Design review of a minibinder against a Geodermatophilaceae GABA permease

The target is a GABA permease from Geodermatophilaceae, or possibly one domain of it. Its site is largely helical, with lysines and arginines set among hydrophobic patches and bordered by loops.

Target sequence: MARYLVVAHETVTNPALLKQVRAVREQDGEAEFVLLVPATPVRHLLFRRGDEHDAAVAAGKLADRAGRMFAKKGLPLSDVRVGAADPIEAIDAEVTANPGYAGFVISTLPEEKSRWLQMDLPRAVASKYGLPVHHVVAAQDYTLADLP

Starting binder, 94 residues: SSPAEDARSIKRLKKTMKKLRKGMGKYPRKKIPKHFRKEAAVHMKRGKELLKRVEAGEETAKDKDDPTNEDQAENLEEDVNLFIELLDKYMAEQ

Structure prediction before any mutation:
Amino acid sequence: MARYLVVAHETVTNPALLKQVRAVREQDGEAEFVLLVPATPVRHLLFRRGDEHDAAVAAGKLADRAGRMFAKKGLPLSDVRVGAADPIEAIDAEVTANPGYAGFVISTLPEEKSRWLQMDLPRAVASKYGLPVHHVVAAQDYTLADLP
Amino acid sequence: SSPAEDARSIKRLKKTMKKLRKGMGKYPRKKIPKHFRKEAAVHMKRGKELLKRVEAGEETAKDKDDPTNEDQAENLEEDVNLFIELLDKYMAEQ
């Protein structure tokens, strides 16, 4: 029974992530997936004292939305969790509390828009744990549109 | 999508955009920081563009894993509700 940690924030409902999780499930029919949403602060709402609480609330809503979407598409998650704002810290806490993950699925925006890619998160995770990392770039984000 | 589903999406989108305008209209424009006003504009643009597509009978989903128009309308509603909650919290602290 292989358990994978899916790590995403704003890209969590992008179909690219769902398609990658489905691909892992097809290669490993016993695969189970736990979603971890780091409480990354929403930049345009970081203005206030209490932004950590607001970030956690936002991450929780993303996690719940993702859980409903994945179930609706036939790929129910075993659990959804909100973690620390720093993704390395969030992953470390999750793996420490719940050992036995077989690998990771990490979803990011393209490099020019992704702090996680700019900090080289997928490589850092692969190096730290010595486990497979499936990196997904959400190049087409149906939930985001640039303002003119 | 079906005519009934499209009608549901249209109703949801119009209600969501009305709620967003109302939520912003509770406060003088000058008292709302620029970043809140910019986020509200993004959500309004999302709503208008999706409404236009649904009214035109267009489907954006190419396969079963893509979000439907109704999925997108529900996501926008959730984003708008959270945005209003955070805006109200900020304004109450002024």

The binder's second helix meets target His44, its acidic loop faces target Lys19 and Arg22, and its third helix runs past target Arg65, Ala58 and Phe47. All structures and outcomes here are computed, so they are plausible estimates and not measurements.

The first variant changes binder lysine 64 to isoleucine and aspartate 79 to glutamate, and is predicted to impair binding greatly. Ile64 only grazes target Arg22 and Lys73, losing a backbone hydrogen bond to the latter. Glu79 keeps the salt bridge to target Arg65, but binder Glu78 loses its own. The longer acid may disturb that shared pairing, though neither edit is tested alone. The start remains the incumbent.

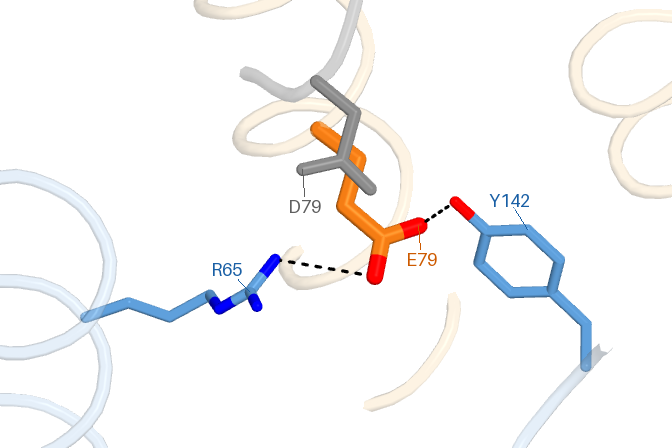
Aspartate 79 to glutamate near target Arg65 and Tyr142, with the old side chain gray, the new one orange and target residues blue. Throughout, dashed lines are the polar contacts of just the one model drawn; the text goes by what most predictions agree on, which may be fewer bonds.

With asparagine 75 to glutamine and tyrosine 90 to glutamine, predicted affinity is lower. Position 75 loses its backbone hydrogen bond to target Arg65, and Gln90 gives up the ring's contacts with target Phe47 and Arg48. The binder also shifts, so the cost may be spread widely.

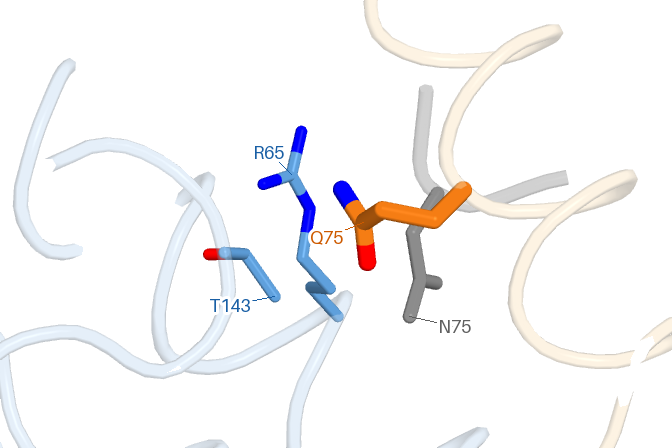
Asparagine 75 to glutamine, with target Arg65 and Thr143.

Changing glutamate 39 to glutamine and glutamate 49 to lysine is predicted to improve binding. Gln39 still rests against target His44, without the former hydrogen bond, and Lys49 just brushes target Asp146. These contacts do not readily explain the gain, although less negative charge near Asp146 might help. Both edits enter the incumbent.

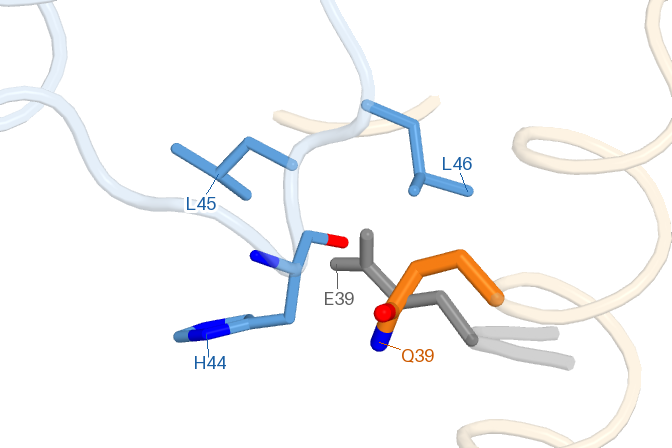
Glutamate 39 to glutamine, with target His44, Leu45 and Leu46.

A variant with aspartate 66 to asparagine and aspartate 79 to lysine comes out far behind in the prediction. The two acids' salt bridges, to target Lys19 and Arg65 respectively, disappear. In a shifted pose, Lys79 pairs with target Asp146 and touches Thr143 and Leu144, which seems a poor exchange for an acid facing Arg65.

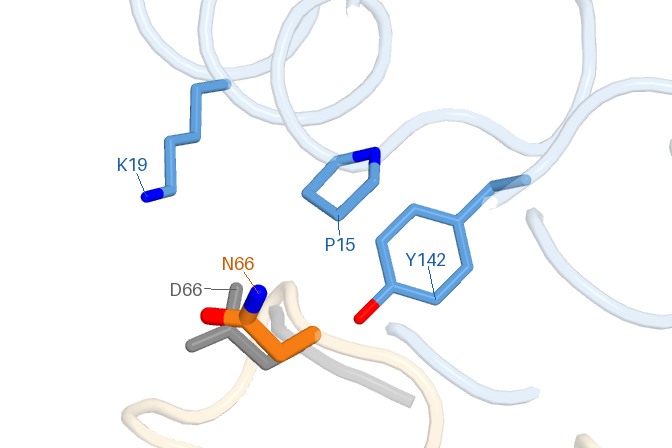
Aspartate 66 to asparagine, with target Pro15, Lys19 and Tyr142.

Glutamate 78 to arginine with tyrosine 90 to arginine is expected to hurt badly. Glu78 bridges target Arg65 and Arg68, whereas Arg78 puts a positive charge beside Arg68, probably a repulsive arrangement. Arg90 also loses the tyrosine's contact with target Arg48, and the binder moves.

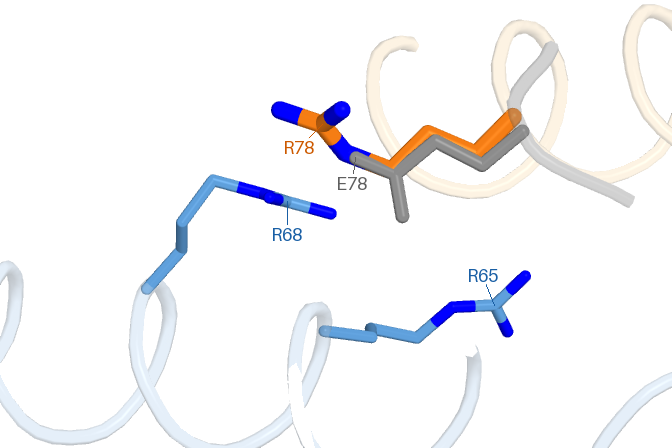
Glutamate 78 to arginine, with target Arg65 and Arg68.

Lysine 34 to glutamate and glutamine 39 to phenylalanine together lower predicted affinity. Position 34 has no lasting contact in either form. Phe39 leaves target His44 for Leu45, Leu46 and Leu147. A ring suits those leucines chemically, but the accompanying change of pose may cost more than the packing returns.

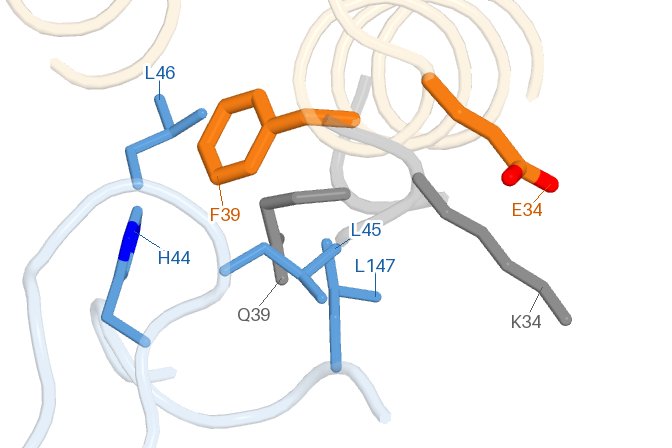
Glutamine 39 to phenylalanine and lysine 34 to glutamate, with target His44, Leu45, Leu46 and Leu147.

Changing glutamine 39 to methionine and aspartate 79 to asparagine is predicted to impair binding. Met39 trades target His44 for Leu147 as the binder repositions. Asn79 reaches target Leu144 but offers Arg65 only a hydrogen bond in place of a salt bridge, which suggests that the charge matters.

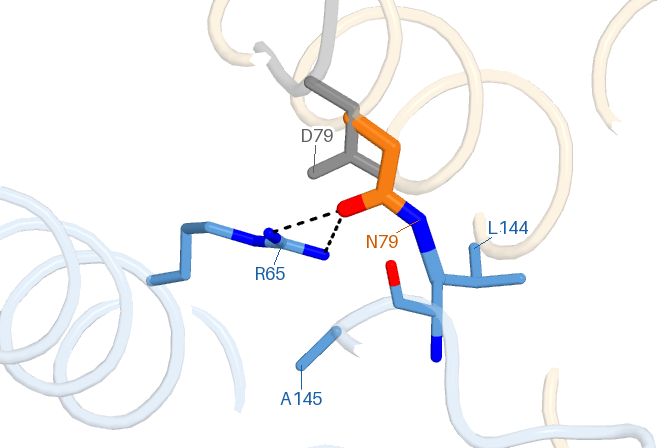
Aspartate 79 to asparagine, with target Arg65, Leu144 and Ala145.

Aspartate 66 to serine with leucine 82 to methionine comes out behind in the prediction. Ser66 keeps the backbone hydrogen bond to target Lys73 but loses the salt bridge to Lys19. Met82 covers target Ala58 and Lys61 just as leucine does. Either the unreplaced bridge or methionine's greater flexibility could be responsible.

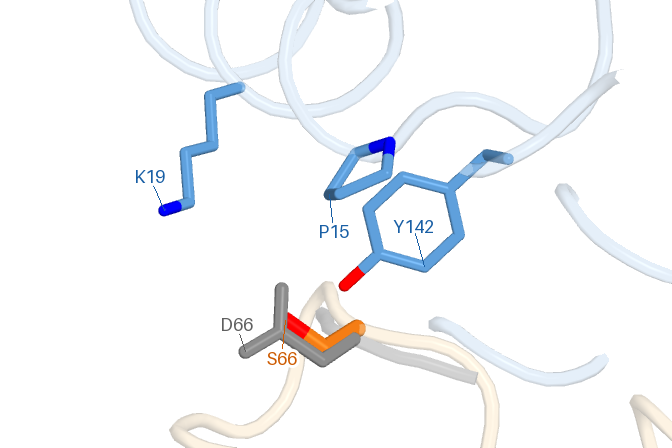
Aspartate 66 to serine, with target Pro15, Lys19 and Tyr142.

For aspartate 65 to isoleucine and leucine 86 to arginine, predicted affinity is lower. Ile65 adds contact with target Pro15 but gives up the salt bridge to Arg22, and binder Asp63 switches from target Lys19 to Arg22. Arg86 loses the leucine's packing against target Asp54. The pose changes too, leaving the cause uncertain.

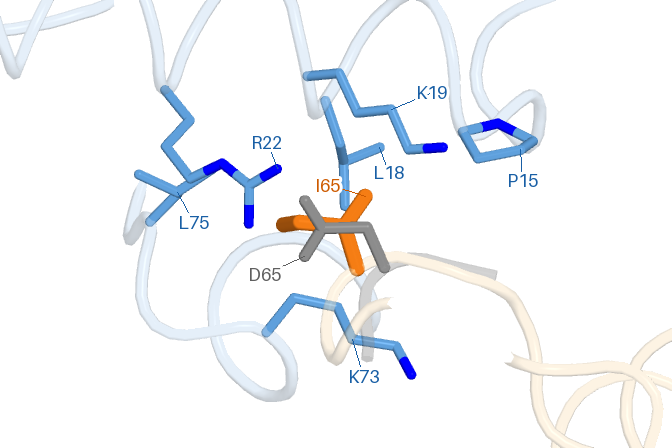
Aspartate 65 to isoleucine, with target Pro15, Leu18, Lys19 and Arg22.

Proline 67 to isoleucine and glutamate 78 to methionine are predicted to impair binding severely. Ile67 adds target Met69 to the proline's contacts, in an altered pose. Met78 lies against target Arg65 and Arg68 but cannot form the glutamate's salt bridges, so packing alone appears insufficient there.

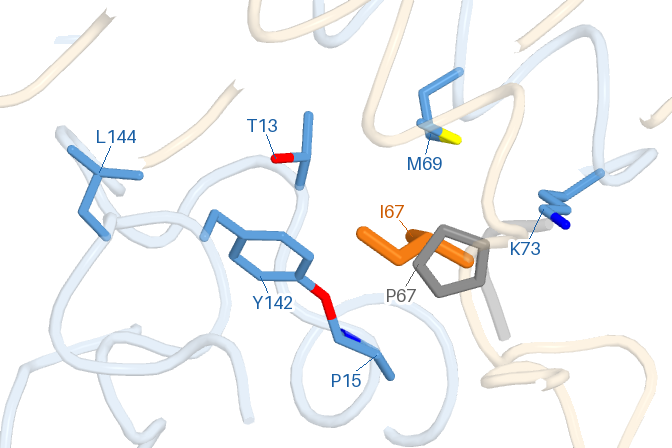
Proline 67 to isoleucine, with target Pro15, Met69 and Tyr142.

Glutamate 78 to arginine, paired with leucine 86 to glutamine, falls far behind in the prediction. The edits remove the acid that bridges target Arg65 and Arg68 and the leucine that rests on target Asp54. The binder's placement is too uncertain for any new contacts to be read.

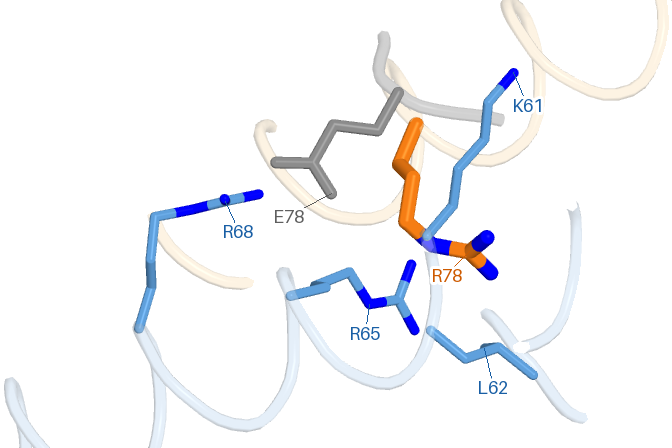
Glutamate 78 to arginine, with target Lys61, Leu62, Arg65 and Arg68.

With asparagine 75 to phenylalanine and leucine 82 to phenylalanine, predicted affinity is higher. Where Asn75 touches only target Arg65, Phe75 also reaches Thr13 and Met69 and makes a backbone hydrogen bond to Arg65. Phe82 adds target Val57 to Ala58 and Lys61. The rings plausibly cover more nonpolar surface while sparing the salt bridges to Arg65, though their separate shares are unknown. This variant becomes the incumbent.

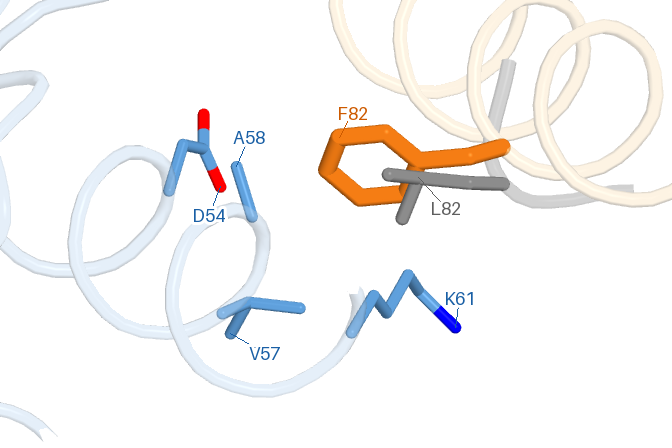
Leucine 82 to phenylalanine, with target Asp54, Val57, Ala58 and Lys61.

Lysine 64 to proline with aspartate 66 to alanine is expected to help. Pro64 removes a positive charge beside target Arg22 and may stiffen the loop. Ala66 keeps contact with target Pro15 and adds Tyr142, and both positions retain their backbone hydrogen bonds to target Lys73. Binder Asp65 takes over the lost salt bridge to target Lys19, which may be why Asp66 is dispensable here. Both edits carry forward.

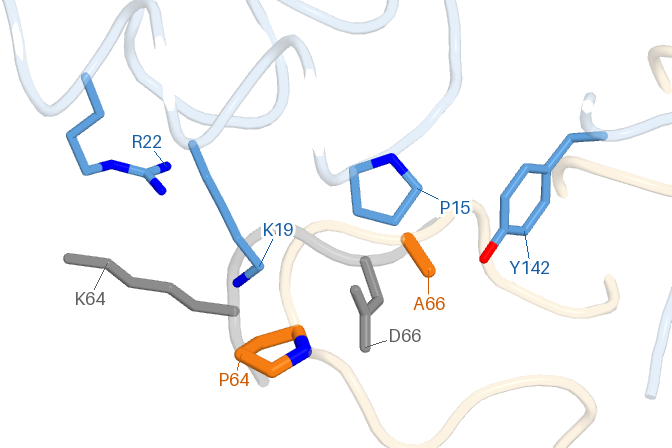
Aspartate 66 to alanine and lysine 64 to proline, with target Pro15, Lys19, Arg22 and Tyr142.

Phenylalanine 36 to methionine and arginine 46 to isoleucine leave predicted affinity about the same. Position 36 goes from no stable contact to skimming target His44. Ile46 keeps target Leu144 and exchanges Ala145 for Leu147, apparently an even trade. The incumbent stays.

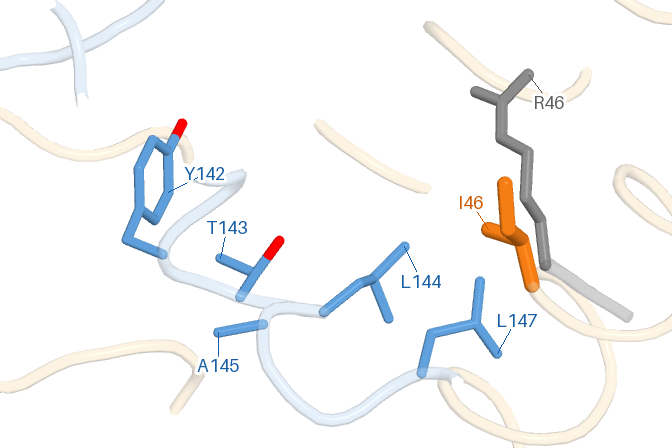
Arginine 46 to isoleucine, with target Leu144, Ala145 and Leu147.

Arginine 46 to leucine with arginine 53 to lysine comes out roughly level in the prediction and is not kept. Leu46 makes the same exchange of target Ala145 for Leu147, while position 53 holds no consistent contact with either side chain.

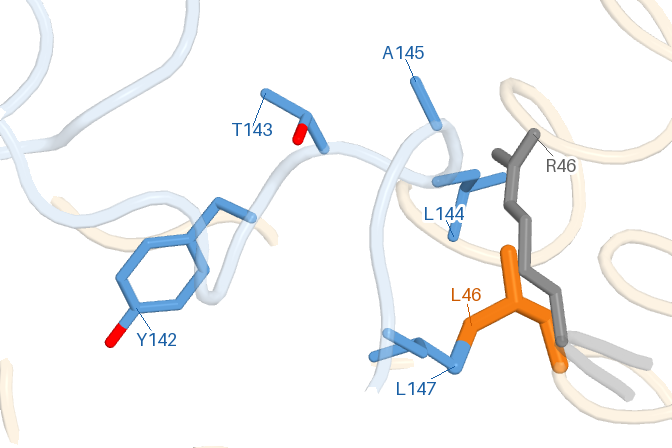
Arginine 46 to leucine, with target Leu144, Ala145 and Leu147.

Changing arginine 46 to lysine and glutamine 72 to aspartate is expected to make little difference. Lys46 retains target Ala145 but not Leu144. Position 72 stays marginal, brushing target Thr143 instead of Tyr142 and Leu144. Neither edit is adopted.

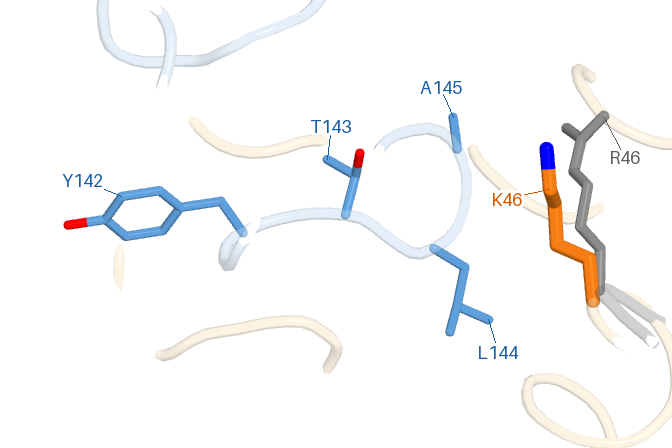
Arginine 46 to lysine, with target Tyr142, Thr143, Leu144 and Ala145.

With arginine 46 to glutamine and arginine 53 to lysine, predicted binding is essentially unchanged, and the incumbent stands. Gln46 lets go of target Leu144 and Ala145, and Lys53 adds no contact, suggesting that packing from position 46 contributes little.

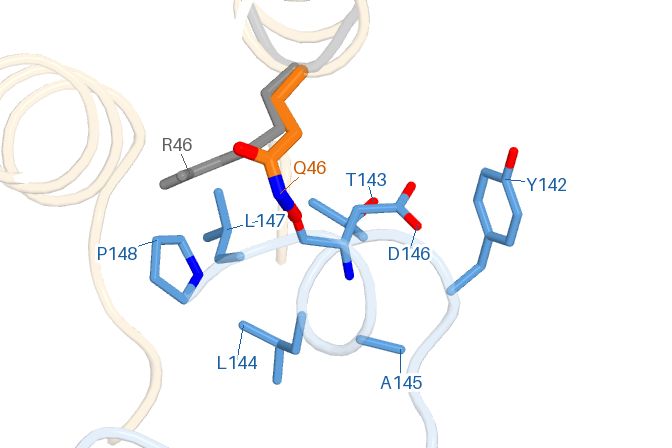
Arginine 46 to glutamine, with target Leu144, Ala145, Asp146 and Leu147.

The best design carries Gln39, Lys49, Pro64, Ala66, Phe75 and Phe82. It comes out far ahead of the start in the prediction, and its interface is modelled with confidence.

Final sequence: SSPAEDARSIKRLKKTMKKLRKGMGKYPRKKIPKHFRKQAAVHMKRGKKLLKRVEAGEETAKDPDAPTNEDQAEFLEEDVNFFIELLDKYMAEQ

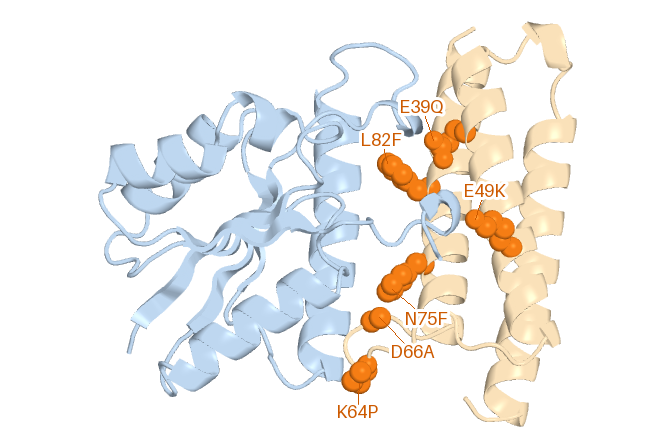
The final complex, with the target pale blue, the binder pale orange and side chains that differ from the start as orange spheres.

The predictions favor a third helix that combines acids with aromatic rings. Binder Glu78 pairs with target Arg65 and Arg68, and the short acid Asp79 shares Arg65. On either side, binder Phe75 covers target Thr13 and Arg65, and binder Phe82 covers target Val57, Ala58 and Lys61. Binder Leu86 and Tyr90 extend the packing to target Leu45 and Phe47. Binder Asp71, Lys89 and Glu93 add salt bridges whose value is untested.

In the loop, the predictions favor acids at 63 and 65 facing target Lys19 and Arg22, with compact, uncharged Pro64 and Ala66 bonding through the backbone to target Lys73. On the second helix they favor glutamine at 39 against target His44, together with lysine at 49, while position 46 accepts charged, polar and aliphatic side chains.

They weigh most against replacing binder Glu78 or Asp79, especially with a positive charge. Variants with large hydrophobic residues at 39, or glutamine or arginine at 86 or 90, also fall behind. Because the edits come in pairs, these preferences are inferences, but they suggest that added hydrophobic contact pays best when the pose and the central salt bridges are preserved.